A phenylalanine on a beta strand sits amid the site considered here, on a DUF3885 domain-containing protein from Clostridium. A 68-residue minibinder faces it with two helices. All structures and outcomes are computed rather than measured, reflecting how a structure prediction model judges each variant's interface.

Target: MTVNQFKEDTITNDLSFFYRDKEYFIFLLNDGYHVGQYDDESNEKVFGKYKDIDKNFNDMIENWFIEDKLLKNIINEIKINY

Starting binder: SLREAEEIEREMGKIRLIIRLAGGDLEEAWPSLVRQIRRFRRRLTEEVLEGWPEELREVVREVLRELQ

Mutations are always in the binder, and each design is compared with the best so far, called the working design.

## Design 1

What does E11Q/K14Y/L17Q do to the first helix? E11 has no lasting contact, K14 grazes target S16, Y38 and N81, and L17 rests on target F25, F27 and Y38.

Prediction: The design ranks higher and becomes the working design. Y14 lies against target D14, S16, F27 and Y82, hydrogen-bonding to S16 and the backbones of S16 and N81. Q11 brushes target Y82, and Q17 retains only target F27. The tyrosine's combined packing and bonding plausibly help, though no mutation is isolated.

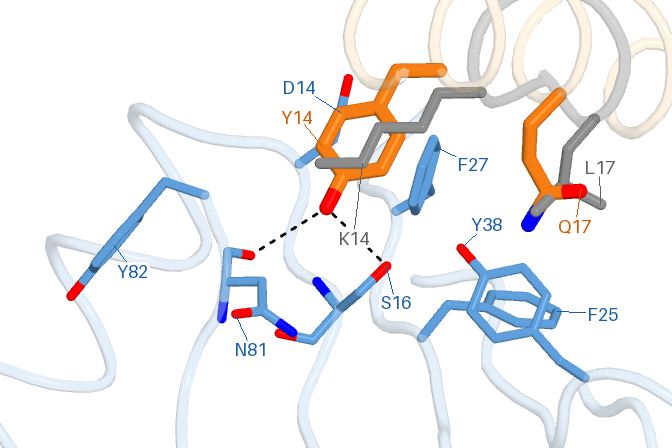
K14Y/L17Q, with old side chains gray, new ones orange and target residues, including S16, F27 and Y82, blue. Dashes in these pictures mark polar contacts in a single prediction; the text follows the consensus of the predictions, so the two can differ.

## Design 2

Can M12K/F40V matter, when neither M12 in the first helix nor F40 in the second consistently touches the target?

Prediction: The modelled interface improves, and both mutations are kept. Neither new residue engages the target, and binder R39 loses target N13, so the contacts do not explain the gain.

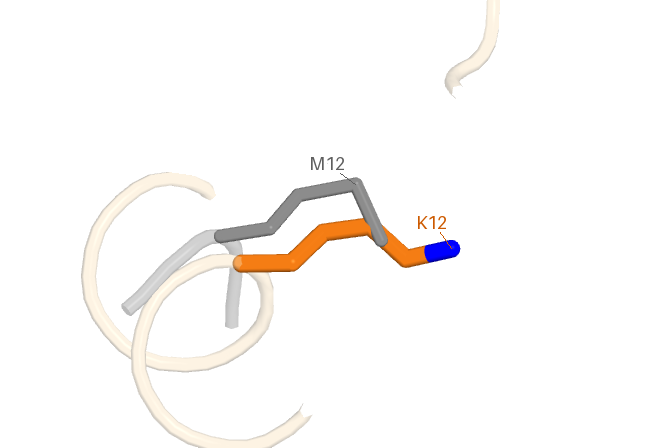
M12K, with no target residue near enough to draw.

## Design 3

What follows from S32G, which removes a second-helix side chain that only skims target L28 and L29?

Prediction: The design ranks far lower, so S32 stays. Glycine makes no lasting contact, and binder Y14 loses target D14. Glycine's flexibility may loosen the helix.

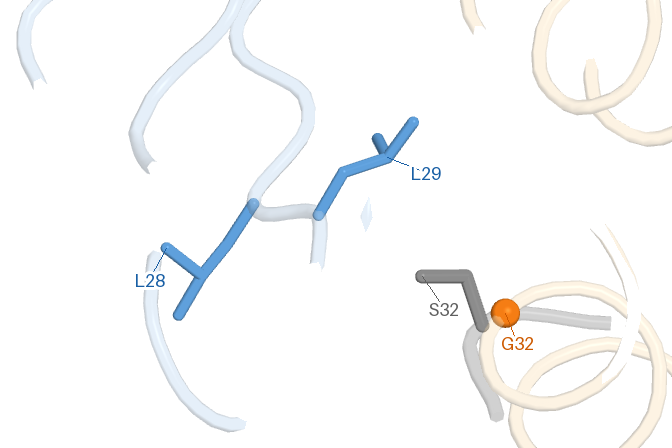
S32G beside target L28 and L29.

## Design 4

And if S32F puts an aromatic ring in place of that serine, beside the same leucines?

Prediction: The mutation is computed to be favorable and joins the working design. F32 settles against target L28, L29 and N30, while binder I18 gains target D14 and binder E28 hydrogen-bonds to target N30. The ring probably covers nonpolar surface that serine and glycine leave open, outweighing contacts lost by binder P31 and R35.

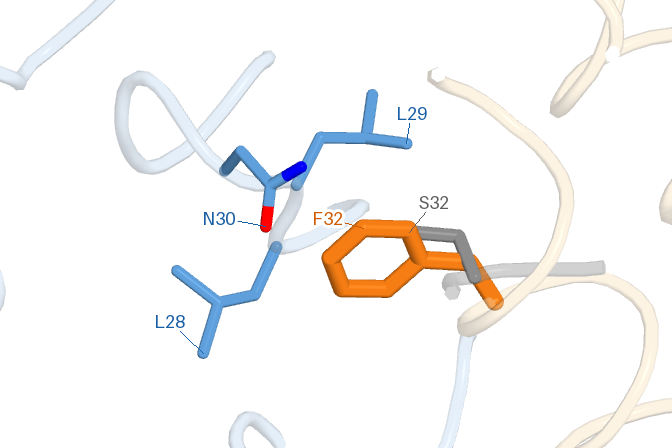
S32F beside target L28, L29 and N30.

## Design 5

How does Q11D/R35Y/R39K fare? Q11 and second-helix R39 hydrogen-bond to the backbone of target Y82. R35 bonds to the backbone of target I11 and forms a salt bridge with target D14.

Prediction: It ranks far lower, with no reliable placement of the binder. Tyrosine cannot replace the salt bridge, and aspartate cannot donate a hydrogen bond as glutamine does; either could contribute.

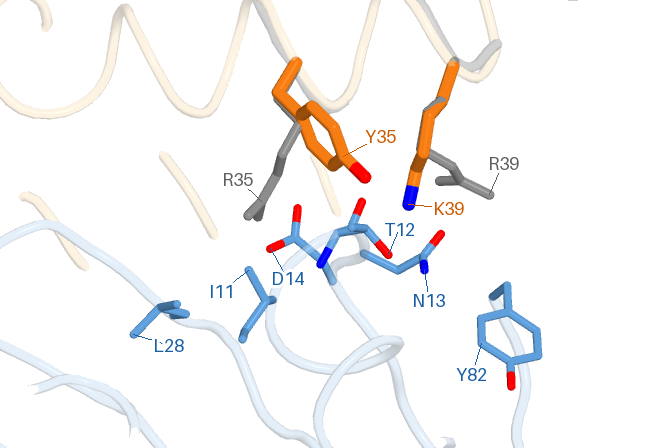
R35Y/R39K overlaid on the earlier pose, near target I11, D14 and Y82.

## Design 6

Binder Q17 leans on target F27. What happens when Q17I makes it hydrophobic?

Prediction: The modelled interface deteriorates sharply. I17 reaches target F25, F27 and Y38, as the original leucine did. However, binder R10 and Y14 gain target E23, while binder R10, Q11 and Y14 lose contacts with target N81, Y82 and D14, respectively. Extra local packing apparently comes at the expense of a better arrangement nearby.

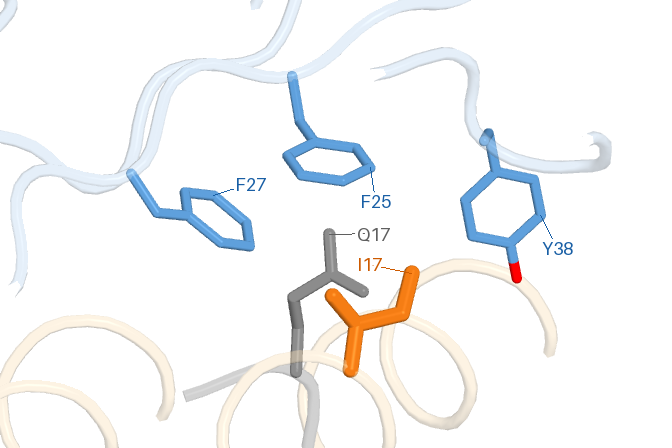
Q17I beside target F25, F27 and Y38.

## Design 7

What comes of replacing arginines through R10I/R20W/R35K? In the first helix, R10 lies against target N81 and R20 pairs with target E41 and E44; R35 holds target I11 and D14.

Prediction: The combination is computed to be strongly unfavorable, and the binder's position is uncertain. Lysine preserves charge but lacks arginine's broad hydrogen-bonding group, while tryptophan cannot form salt bridges. The cost may be shared.

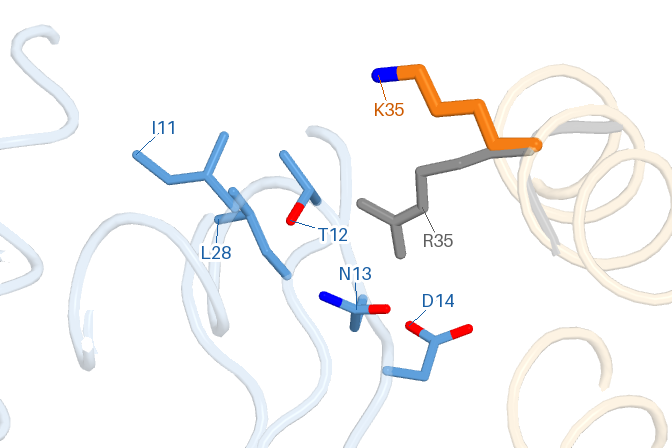
R35K overlaid on the earlier pose, near target I11 and D14.

## Design 8

Where does Q17V/R20N/F32T rank? Q17 touches target F27, R20 bridges to target E41 and E44, and F32 covers target L28 through N30.

Prediction: Far lower, and no dependable arrangement emerges. Losing both a complementary charge and a broad ring is a likely cause, though valine may contribute too.

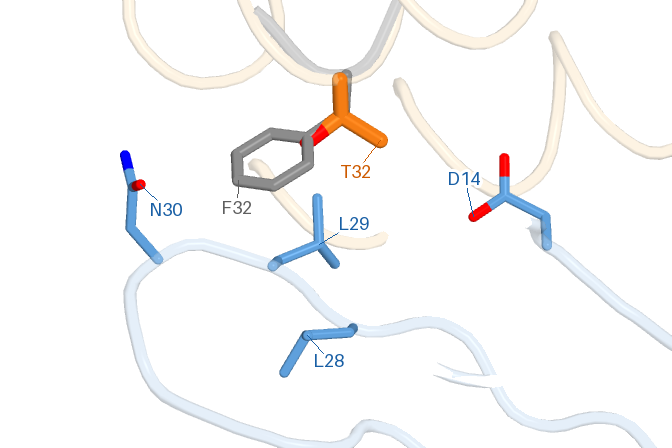
F32T overlaid on the earlier pose, near target L28, L29 and N30.

## Design 9

What about Y14M/R20E/R35N? Y14 nestles among target D14, L15, S16, F27 and Y82, while both arginines pair with target carboxylates.

Prediction: These mutations are predicted to destabilize the complex greatly, leaving its geometry unresolved. Binder E20 would face like charges at target E41 and E44, probably compounding the loss of the tyrosine and of R35's charge.

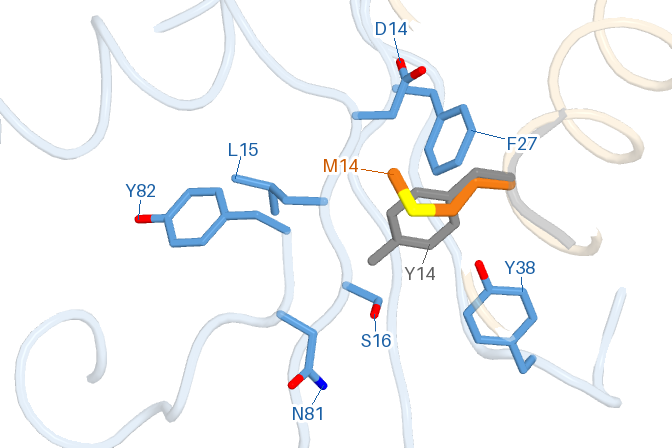
Y14M overlaid on the earlier pose, near target S16, F27 and Y82.

## Design 10

L21V/R35K keeps each residue's chemical class, so what changes? First-helix L21 contacts target F25, F27 and H34, and R35 links target I11 and D14.

Prediction: The design ranks far lower, and the binder shifts. V21 loses target F27, K35 trades the salt bridge for packing and a backbone bond at target D14, and binder Y14 picks up target E23, Y38 and D39. Reach and shape seem to matter at one or both positions.

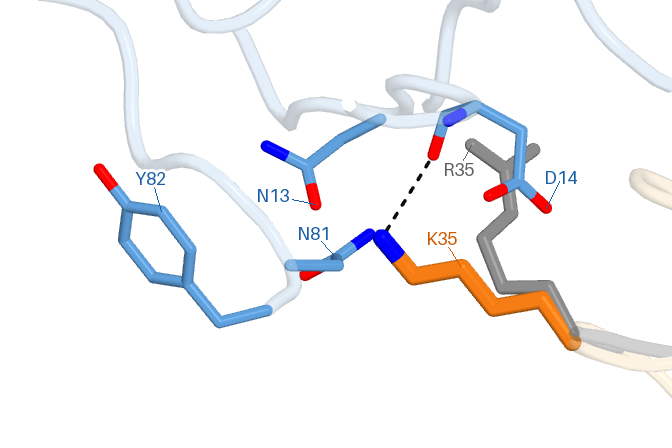
R35K near target N13, D14 and Y82, with the old binder overlaid on the new pose.

## Design 11

How does the site respond to Y14W/R39M? Y14 hydrogen-bonds to target S16 and N81, and R39 to the backbone of target Y82.

Prediction: The modelled interface deteriorates markedly. W14 keeps much of the packing but bonds to target Y38 instead, M39 merely brushes target N13, and binder Q11 loses its bond to target Y82. Packing may be unable to make up for the missing backbone bonds.

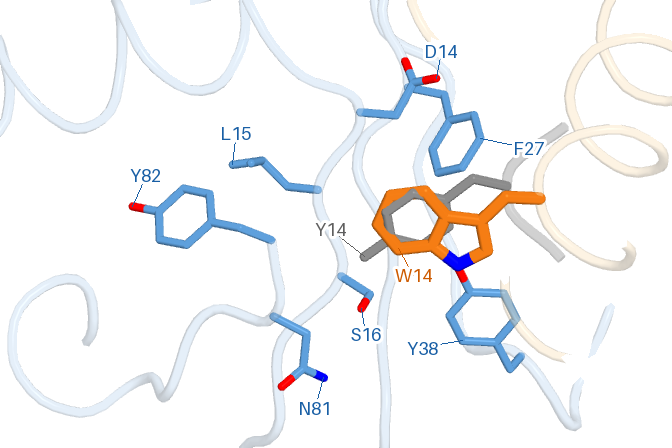
Y14W among target S16, F27, Y38 and Y82.

## Design 12

What if Q11L/Y14I makes both positions aliphatic? Q11 bonds to target Y82, and Y14 spans the surface from target D14 to Y82.

Prediction: The pair is computed to be highly unfavorable, with no trustworthy binding geometry. Neither new side chain can hydrogen-bond, which probably leaves the target's terminal residues without important partners.

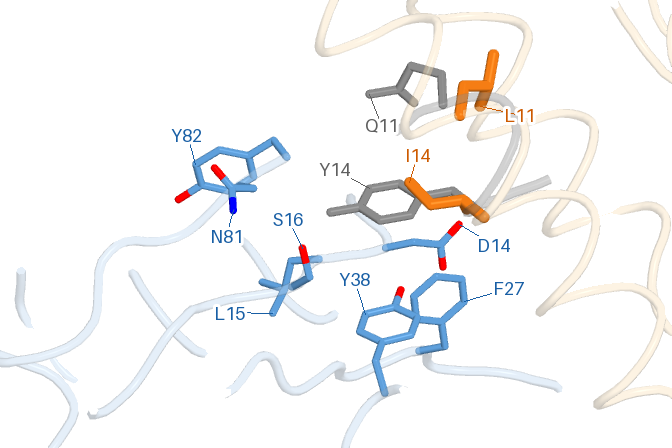
Q11L/Y14I overlaid on the earlier pose, near target S16, N81 and Y82.

## Design 13

What is the effect of R10M/R20Q/L21M? R10 meets target N81, R20 pairs with target E41 and E44, and L21 sits on target F25, F27 and H34.

Prediction: The design ranks far lower and cannot be placed with confidence. Lost charge is one plausible cause, and methionine's greater flexibility against the aromatic patch is another.

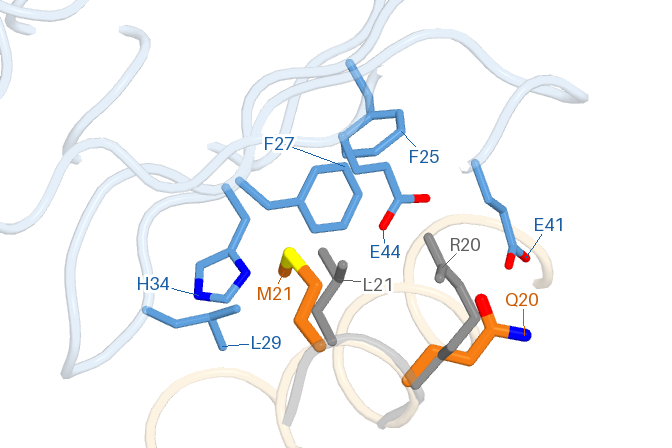
R20Q/L21M overlaid on the earlier pose, near target F25, F27, E41 and E44.

## Design 14

What does F32Y/Q36H do to the second helix? F32 covers target L28, L29 and N30, while Q36 just reaches target D14.

Prediction: The design ranks lower and is set aside. Y32 bonds to the backbone of target N30 but loses L28. H36 touches and hydrogen-bonds to target D14, while binder R35 switches its backbone bond from target I11 to L28. The new polar contacts may not repay what they displace.

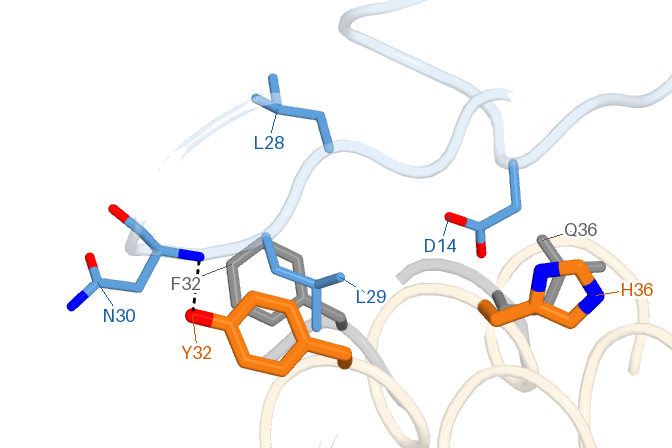
F32Y/Q36H beside target D14, L28, L29 and N30.

## Design 15

How does R10M/Y14F/I18V compare? R10 touches target N81, Y14 bonds to target S16 and N81, and I18 rests on target D14 and F27.

Prediction: It is predicted to destabilize the complex severely, and no credible placement is found. Phenylalanine keeps the ring without the hydroxyl, suggesting a role for the hydrogen bonds, but the other mutations could also be responsible.

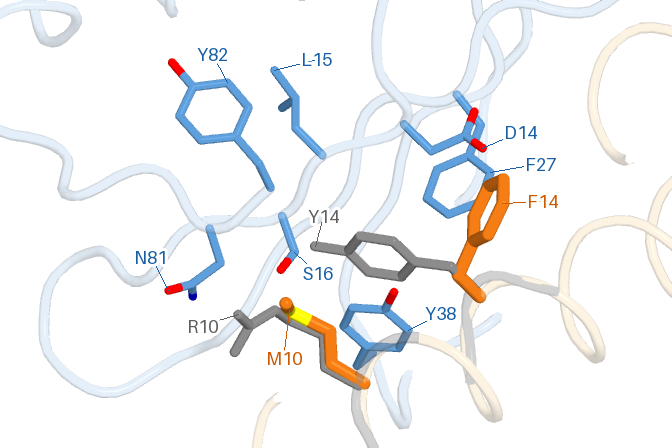
R10M/Y14F overlaid on the earlier pose, near target S16, F27 and N81.

## Design 16

And Q11Y/Y14K/F32A? Q11 bonds to target Y82, Y14 lies over target S16 and F27, and F32 meets target L28 through N30.

Prediction: The design ranks far lower, its contacts too uncertain to describe. A ring at position 11 apparently cannot compensate for those removed from both helices.

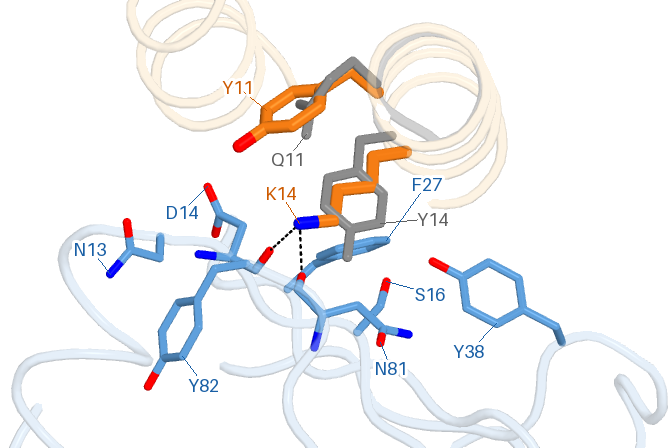
Q11Y/Y14K near target D14, S16, F27 and Y82.

## Design 17

What does R10T do alone, given that R10 simply rests against target N81?

Prediction: The modelled interface deteriorates greatly, so R10 stays. T10 has no lasting target contact, although binder R35 gains target N13. Threonine is probably too short to reach, and its branched side chain suits a helix less well.

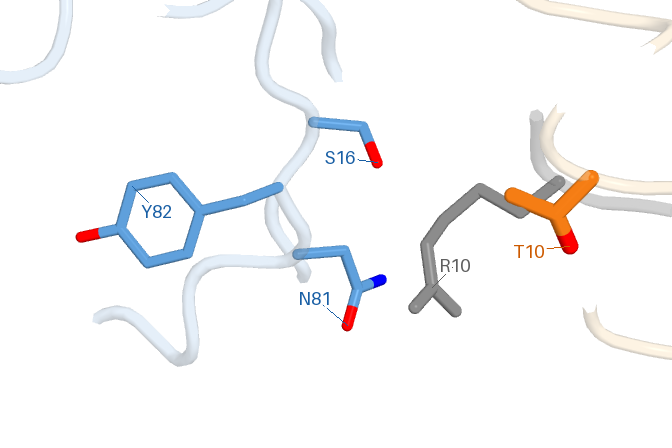
R10T near target S16, N81 and Y82.

## What this target wants

The best overall is design 4, which carries E11Q/M12K/K14Y/L17Q/S32F/F40V and ranks far higher than the start.

Final binder: SLREAEEIERQKGYIRQIIRLAGGDLEEAWPFLVRQIRRVRRRLTEEVLEGWPEELREVVREVLRELQ

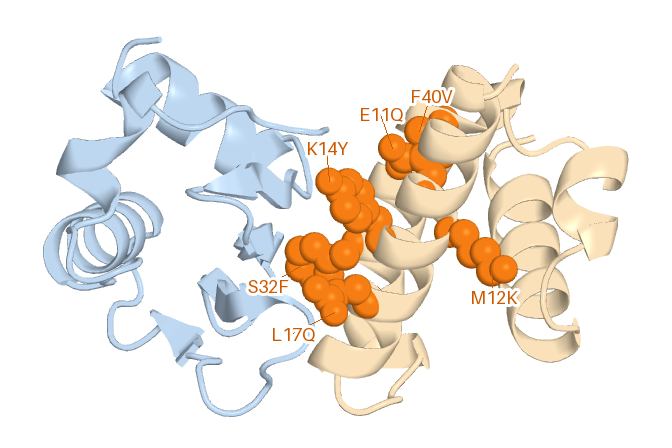
The final complex, with the target pale blue, the binder pale orange and side chains that differ from the start as orange spheres.

On the binder's first helix, the predictions favor tyrosine at 14, combining packing with bonds to target S16 and N81, and hydrophobic I18 and L21 against target F27. Around these they favor a long arginine at 10, glutamines at 11 and 17, and a positive R20 facing target E41 and E44. On the second helix, they favor phenylalanine at 32 over the target's leucines, arginine at 35 for target D14, and a hydrogen-bond donor such as R39 for the backbone of target Y82.

The evidence is most direct at positions 10, 17 and 32, where single mutations argue against threonine, isoleucine and glycine, respectively. The other preferences rest on modelled contacts and combined mutations. Together, the predictions discourage replacing binder Y14, exchanging the interface arginines, or adding local contacts that disturb the network around target D14, N81 and Y82.